# Nanobody substitutions against a nucleoside 2-deoxyribosyltransferase

The target is nucleoside 2-deoxyribosyltransferase from Pelotomaculum.

Target sequence: MLVYLAGAISWYIRNNKFNECLKWRISLTEKLNMLDVKCFNACTNLKQNMLYTNLSNLKQNVFYLSESDIIIVNTDHILESPGTIFELTYCYLKQKPVIGLGINENINSSFHLSSCIDQYLKDEDEVVEYIKSLYHLEIK

Starting nanobody, numbered sequentially along the chain: EVQLQASGGGLVQAGGSLRLSCAASRSLDDFLQLGWYRQAPGKQRELVASIILEDTINYPDSVKGRFAISRDNAENTVYLQMNSLKPEDTAVYYCNTIDPNLRIFWGQGTQVTVSS

A model of the two together, with the target as the first chain:
């Protein structure tokens, strides 16, 4: 089972907070691994000194979105993330399940964006329990 | 490919100490996370320690204050110092890493047995 981890990256880089957008991705990967669930992130190198790698990065992300069973989107700074909004638009058009990590009331003021997220969960533990229950997984 | 080799398990009396080692086939700087897990017979595997991004260290309440994870970049080795061991700490211990692509690599387990 493959989970795509979406969320703002560029905002965190511009604000010298890159580790914040990495930590939740690593933490959720750690937790979902207990269920034998694999995670994918759009960047091939998530360390702070990584700017971007090539012109085909968007096509690589769309490929992995198409291969993923479910998308978890971190809603922090999502309105400042055109890349995340593009990925959510793709998921909507392809009818991919999208679960929001974190409750962000500001999304509700955007009719189109709020329509791209199926359900909001407050934290990583709720996301893990949701995936475990929905797909009938066992802790290894 | 990444290879991890865990060692240092054995038999120890309750209240004793043990240090596990996990040697990596690559530089530890290549990884975003370094971790130790354990699994007792008939129990689910559980996290006992992790380092995320070299500075965020996590422990579950069951081992906090007794176990310490550390790394030696020169030796490409991750350690788990286990103090004040209890019979409940008896398990097979595994090390793992997460790389920048969120791929997960596991080491072979090492048995720790704590006698009462």
């Amino acid at each position: 089972m493959l989970v795509y981890l979406a969320g703002a990256i560029s905002w965190y880089i511009r604000n010298n907070k890159f580790n914040e957008c990495l930590k939740w991705r690593i933490s959720l990967t750690e937790k979902l691994n207990m269920l034998d669930v694999k995670c994918f992130n759009a960047c091939t190198n998530l360390k702070q000194n990584m700017l971007y790698t090539n012109l085909s990065n968007l096509k690589q992300n769309v490929f992995y979105l198409s291969e993923s069973d479910i998308i978890i989107v971190n809603t922090d700074h999502i309105l400042e993330s055109p890349g995340t909004i593009f990925e959510l638009t793709y998921c909507y058009l392809k009818q991919k399940p999208v679960i929001g990590l974190g409750i962000n009331e500001n999304i509700n003021s955007s009719f189109h964006l709020s329509s791209c997220i199926d359900q909001y969960l407050k934290d990583e533990d709720e996301v893990v329990e949701y995936i475990k229950s929905l797909y009938h997984l066992e802790i290894k | 490919e990444v290879q991890l080799q865990a060692s240092g398990g054995g038999l120890v009396q309750a209240g004793g100490s043990l240090r596990l080692s996990c040697a990596a086939s690559r530089s530890l700087d290549d990884f975003l996370q370094l971790g130790w897990y354990r699994q007792a017979p008939g129990k689910q595997r559980e996290l006992v320690a992790s380092i995320i991004l070299e500075d965020t260290i996590n422990y579950p309440d069951s081992v906090k204050g007794r176990f310490a994870i550390s790394r030696d970049n020169a030796e490409n080795t991750v350690y788990l110092q286990m103090n004040s061991l209890k019979p409940e700490d008896t398990a097979v211990y595994y090390c793992n890493t997460i790389d920048p692509n969120l791929r997960i690599f596991w080491g072979q387990g090492t048995q720790v047995t704590v006698s009462s």

Every structure and outcome here comes from computational prediction of the binding interface, and none is measured.

## CDR2 and other contacts with the target's helical face

Problem: Is changing binder threonine 56 to glutamine a predicted upgrade over the reference, the best design so far?

Solution: No, it is a sideways move in the prediction, and the starting nanobody stays the reference. Thr56 in CDR2 hydrogen-bonds to target Lys23, whereas Gln56 simply rests against it. That hydrogen bond appears to be replaceable.

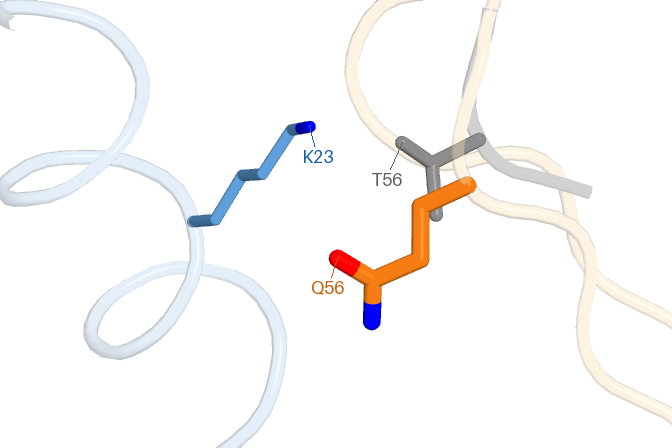
Threonine 56 to glutamine beside target Lys23, with the old side chain gray, the new one orange and the target blue. Dashes in these pictures mark polar contacts in a single prediction; the text follows the consensus of the predictions, so the two can differ.

Problem: If the reference acquires leucine 32 to asparagine and leucine 53 to tyrosine, which way does predicted binding move?

Solution: Far downward, most likely. In the reference, Leu32 in CDR1 touches target Ile26, Leu46 and Lys47, while Leu53 in CDR2 lies against target Asn19, Leu22, Lys23 and Ile26. The candidate cannot be placed reliably on the target. Lost hydrophobic contact or crowding by the ring could be responsible, but the two substitutions cannot be separated.

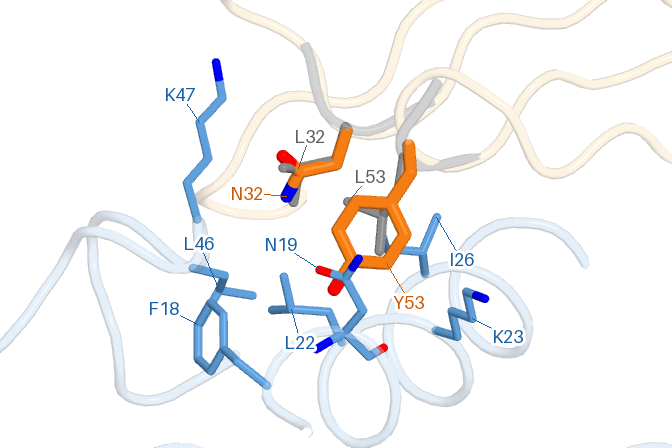
Leucine 32 to asparagine and leucine 53 to tyrosine, overlaid on the reference pose near target Leu22, Lys23, Ile26 and Lys47.

Problem: Could you check whether leucine 53 to isoleucine with isoleucine 104 to serine gives the target a stronger predicted partner?

Solution: Yes, a stronger partner is predicted, and it becomes the reference. Ile53 meets the same four target residues as leucine. In CDR3, Ser104 replaces packing against target Thr29 and Asn33 with a hydrogen bond to Asn33, a natural pairing of hydroxyl and amide.

Framework Tyr37 and Arg45 gain hydrogen bonds to the target backbone at Glu30 and Asn33, respectively, and Tyr37 also leans on Asn33. Binder Leu32 lets go of target Leu46 and Lys47, and binder Ile98 of target Glu30. Neither substitution can take sole credit.

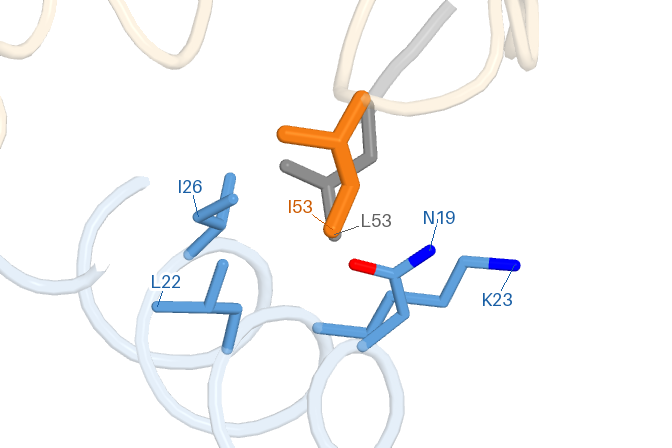
Leucine 53 to isoleucine among target Asn19, Leu22, Lys23 and Ile26.

Problem: Can you tell me whether glutamine 33 to phenylalanine improves or worsens modelled binding?

Solution: It greatly worsens it in the model. Binder Gln33 in CDR1 sits against target Ile26 and Glu30 and hydrogen-bonds to the latter. With phenylalanine, no dependable binding arrangement emerges. A rigid ring may be too bulky for this spot.

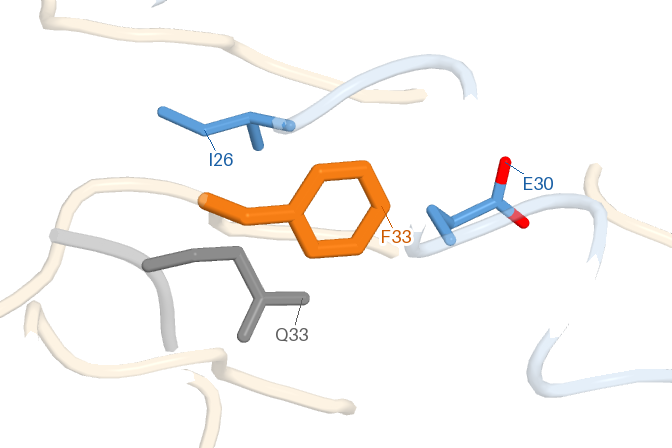
Glutamine 33 to phenylalanine beside target Ile26 and Glu30.

Problem: Is glutamate 54 to aspartate an upgrade over the reference?

Solution: Yes, it is a predicted upgrade and is carried forward. Glu54 in CDR2 forms a salt bridge with target Lys23, and both touches and hydrogen-bonds to target Asn19. Asp54 keeps only the salt bridge, and binder Ile53 loses contact with Lys23. The shorter side chain may hold its charge more favorably, but the contacts alone do not explain the gain.

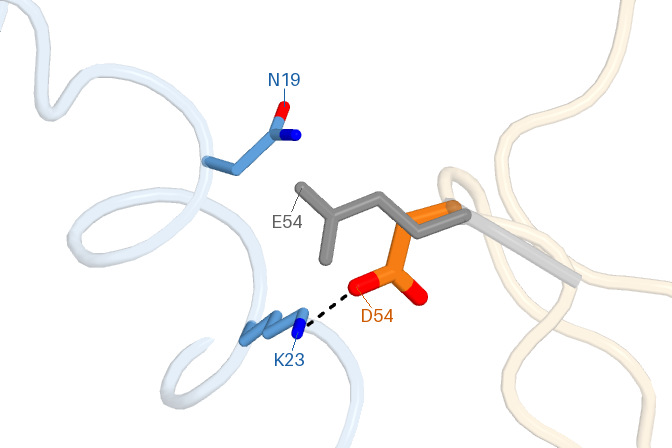
Glutamate 54 to aspartate with target Asn19 and Lys23.

Problem: Supposing the reference takes on isoleucine 52 to tyrosine, where does binding go?

Solution: Steeply downward, the prediction says. Ile52 in CDR2 nestles against target Lys23 and Ile26, where its compact hydrocarbon suits their nonpolar portions. The candidate's position on the target is uncertain, perhaps because the much longer tyrosine cannot fit the same space.

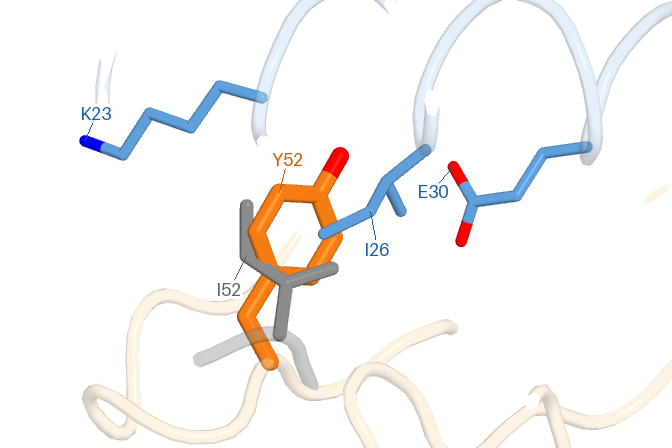
Isoleucine 52 to tyrosine, overlaid on the reference pose near target Lys23, Ile26 and Glu30.

## CDR3 and the target's strands

Problem: Does asparagine 101 to glutamine give the target a stronger partner than the reference?

Solution: No, a roughly equivalent one is predicted, so asparagine stays. Asn101 in CDR3 rests on target Phe40 and hydrogen-bonds to the backbone of target Asn41 through both its backbone and its side chain. Gln101 only grazes target Cys39, Phe40, Asn41 and Thr44. The contacts do not explain why this loosening makes so little difference.

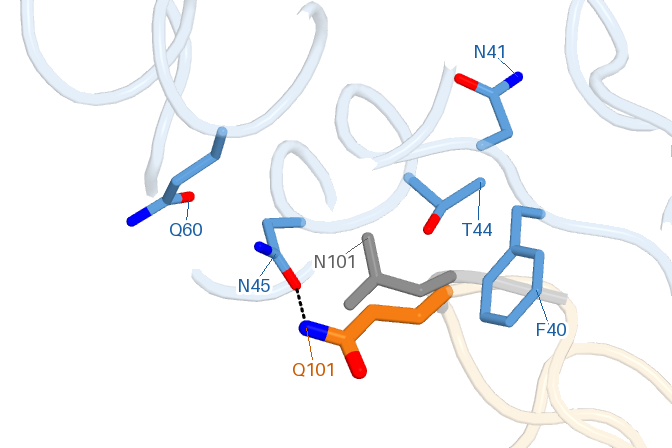
Asparagine 101 to glutamine near target Phe40, Asn41 and Thr44.

Problem: Does leucine 102 to aspartate improve or worsen binding to the target?

Solution: It severely worsens predicted binding. Leu102 in CDR3 tucks against target Leu5, Arg25, Cys39 and Asn41, while the aspartate candidate yields no trustworthy complex. Despite the nearby arginine, this site probably favors hydrophobic bulk, and partly burying a carboxylate would be costly.

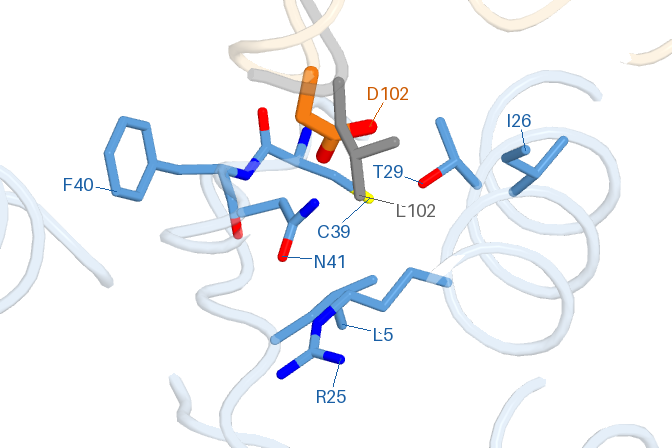
Leucine 102 to aspartate, overlaid on the reference pose among target Leu5, Arg25, Cys39 and Asn41.

Problem: Is isoleucine 52 to valine, together with leucine 102 to alanine, an upgrade for binding?

Solution: No, it is a large predicted downgrade, with no reliable placement of the nanobody. Both substitutions trim nonpolar side chains, one facing target Lys23 and Ile26, the other facing the target patch around Leu5 and Cys39. Either could leave a gap, and neither can be blamed alone.

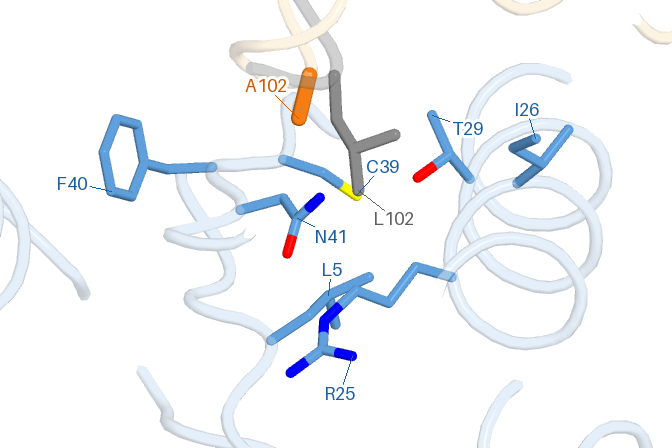
Leucine 102 to alanine, overlaid on the reference pose near target Leu5, Arg25, Cys39 and Asn41.

## The loops facing target Lys23 and Ile26

Problem: If the reference acquires aspartate 54 to glutamine, in which direction is binding expected to move?

Solution: Sharply downward, most likely. Neutral glutamine cannot reproduce the salt bridge from binder Asp54 to target Lys23, and the modelled complex becomes uncertain. Since the similarly sized glutamate is tolerated here, the missing negative charge is a likelier cause than the added length.

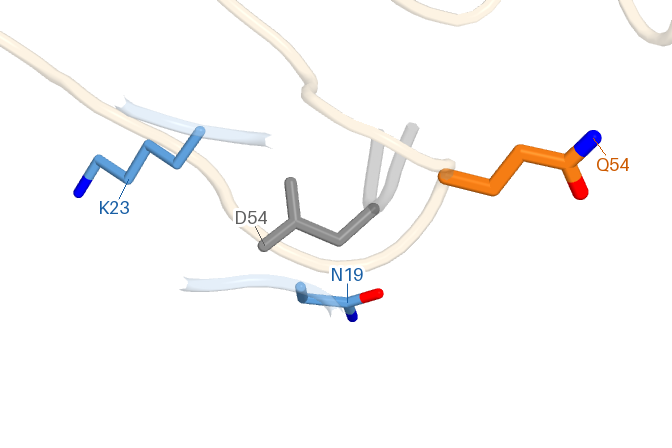
Aspartate 54 to glutamine beside target Asn19 and Lys23.

Problem: Could you check whether leucine 32 to tryptophan makes the nanobody a stronger partner?

Solution: The prediction is a much weaker one. In the current reference, Leu32 in CDR1 contacts just target Ile26, pairing two aliphatic side chains. With tryptophan, the model finds no convincing fit. The double ring is also hydrophobic, so its size or shape is the more plausible difficulty.

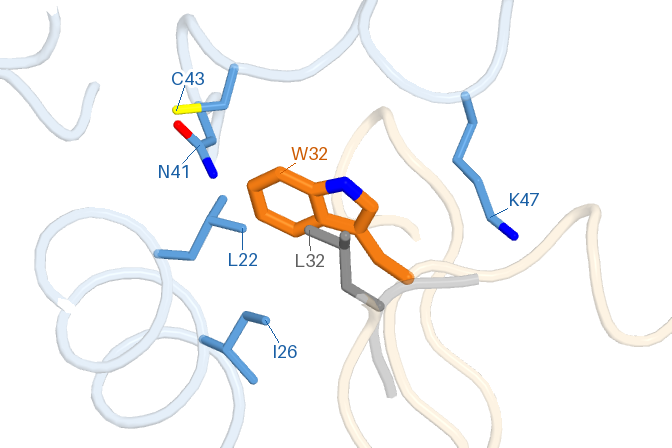
Leucine 32 to tryptophan near target Leu22, Ile26, Cys43 and Lys47.

Problem: Can you tell me whether leucine 32 to tyrosine improves or worsens binding?

Solution: It worsens computed binding by a wide margin. Where binder Leu32 rests on target Ile26, no contacts can be confidently assigned to tyrosine. Together, the two aromatic candidates suggest that this position has little room for a large ring.

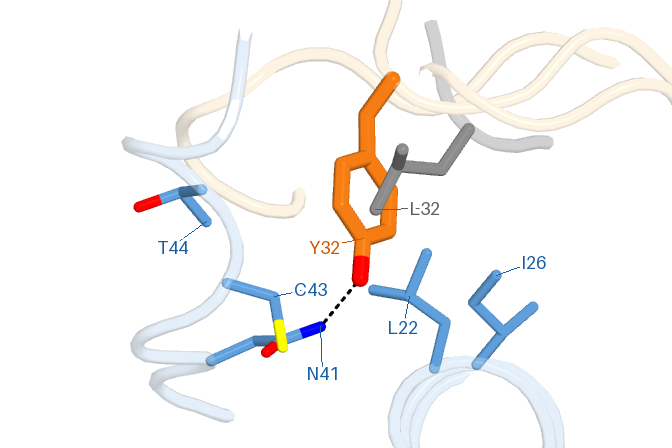
Leucine 32 to tyrosine near target Leu22, Ile26, Cys43 and Thr44.

## Around target Glu30 and Cys39

Problem: Is aspartate 29 to histidine, paired with serine 50 to histidine, an upgrade over the reference?

Solution: No, it is a major downgrade in the prediction. Binder position 29 in CDR1 has no lasting target contact before or after, and His50 in CDR2 keeps serine's hydrogen bond to target Glu30. The losses lie in the framework: Tyr37 gives up its bond to the backbone of target Glu30 and its packing against target Asn33, and Gln44 loses a hydrogen bond to target Lys132. The larger His50 might shift the framework, but its effect is not isolated.

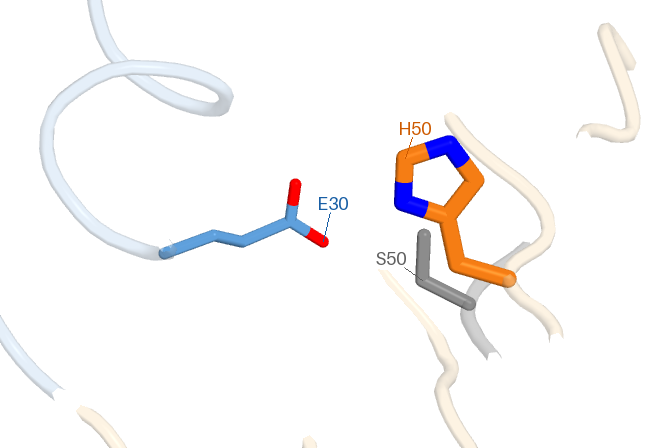
Serine 50 to histidine beside target Glu30.

Problem: Should the reference acquire leucine 102 to threonine, which way would binding move?

Solution: Far downward, according to the model. Leucine's contacts with target Leu5, Arg25, Cys39 and Asn41 give way to an unresolved binding arrangement. Threonine is shorter and more polar, and, like aspartate and alanine, probably cannot fill the space that leucine occupies.

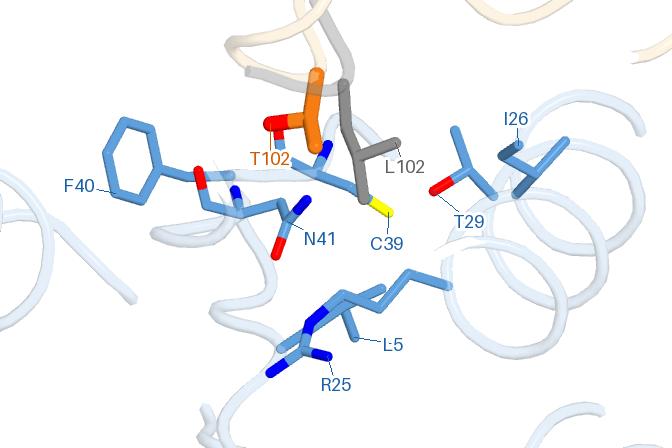
Leucine 102 to threonine, overlaid on the reference pose among target Leu5, Arg25, Cys39 and Asn41.

Problem: Would you check whether glutamine 33 to alanine gives the target a stronger partner than the reference?

Solution: Yes, a stronger partner is predicted, and the substitution is kept. Binder Ala33 only brushes target Ile26 and Glu30, giving up glutamine's packing and hydrogen bond. Meanwhile, binder Tyr37 trades its hydrogen bond to the backbone of target Glu30 for one to target Asn33, and binder Ile53 regains contact with target Lys23. A small side chain may let its neighbors settle more comfortably, which also fits the result with phenylalanine.

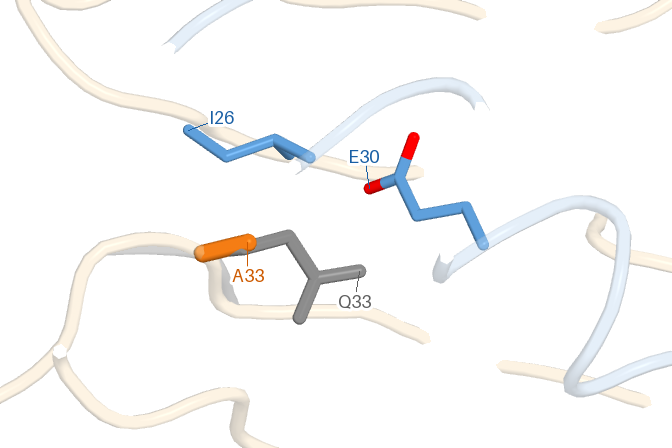
Glutamine 33 to alanine beside target Ile26 and Glu30.

## The whole interface

The best design carries glutamine 33 to alanine, leucine 53 to isoleucine, glutamate 54 to aspartate and isoleucine 104 to serine. It is predicted to bind far better than the starting nanobody, and its interface is modelled with confidence.

Final sequence: EVQLQASGGGLVQAGGSLRLSCAASRSLDDFLALGWYRQAPGKQRELVASIIIDDTINYPDSVKGRFAISRDNAENTVYLQMNSLKPEDTAVYYCNTIDPNLRSFWGQGTQVTVSS

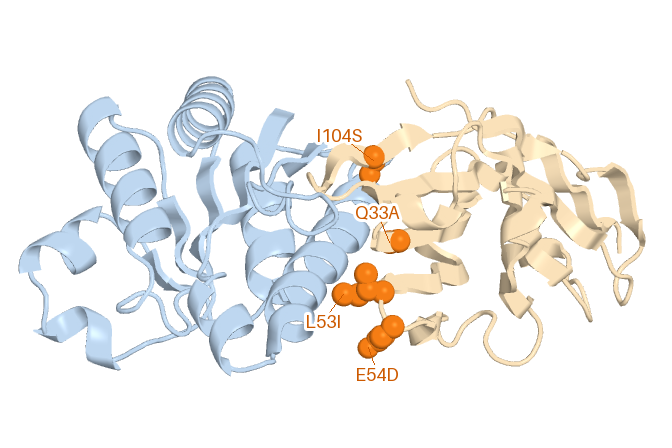
The final complex, with the target pale blue, the binder pale orange and side chains that differ from the start as orange spheres.

The predictions favor medium-sized aliphatic side chains at two sites: binder Leu32, Ile52 and Ile53 around target Ile26, and binder Leu102 against target Leu5, Arg25, Cys39 and Asn41. They also favor a negative charge at binder position 54, preferably aspartate, opposite target Lys23, and a small residue at binder position 33.

Polar contacts complete the favored design. Binder Ser50 hydrogen-bonds to target Glu30, and binder Tyr37 and Ser104 to target Asn33, while framework Gln44 and Arg45 reach target Lys132 and Asp36, respectively. None of these binder residues is tested alone. Binder positions 56 and 101 accept glutamine with little change.

The predictions argue against large aromatic rings at binder positions 32, 33 and 52, against the histidine pair at 29 and 50, against removing the charge at 54, and against short polar or acidic side chains at 102.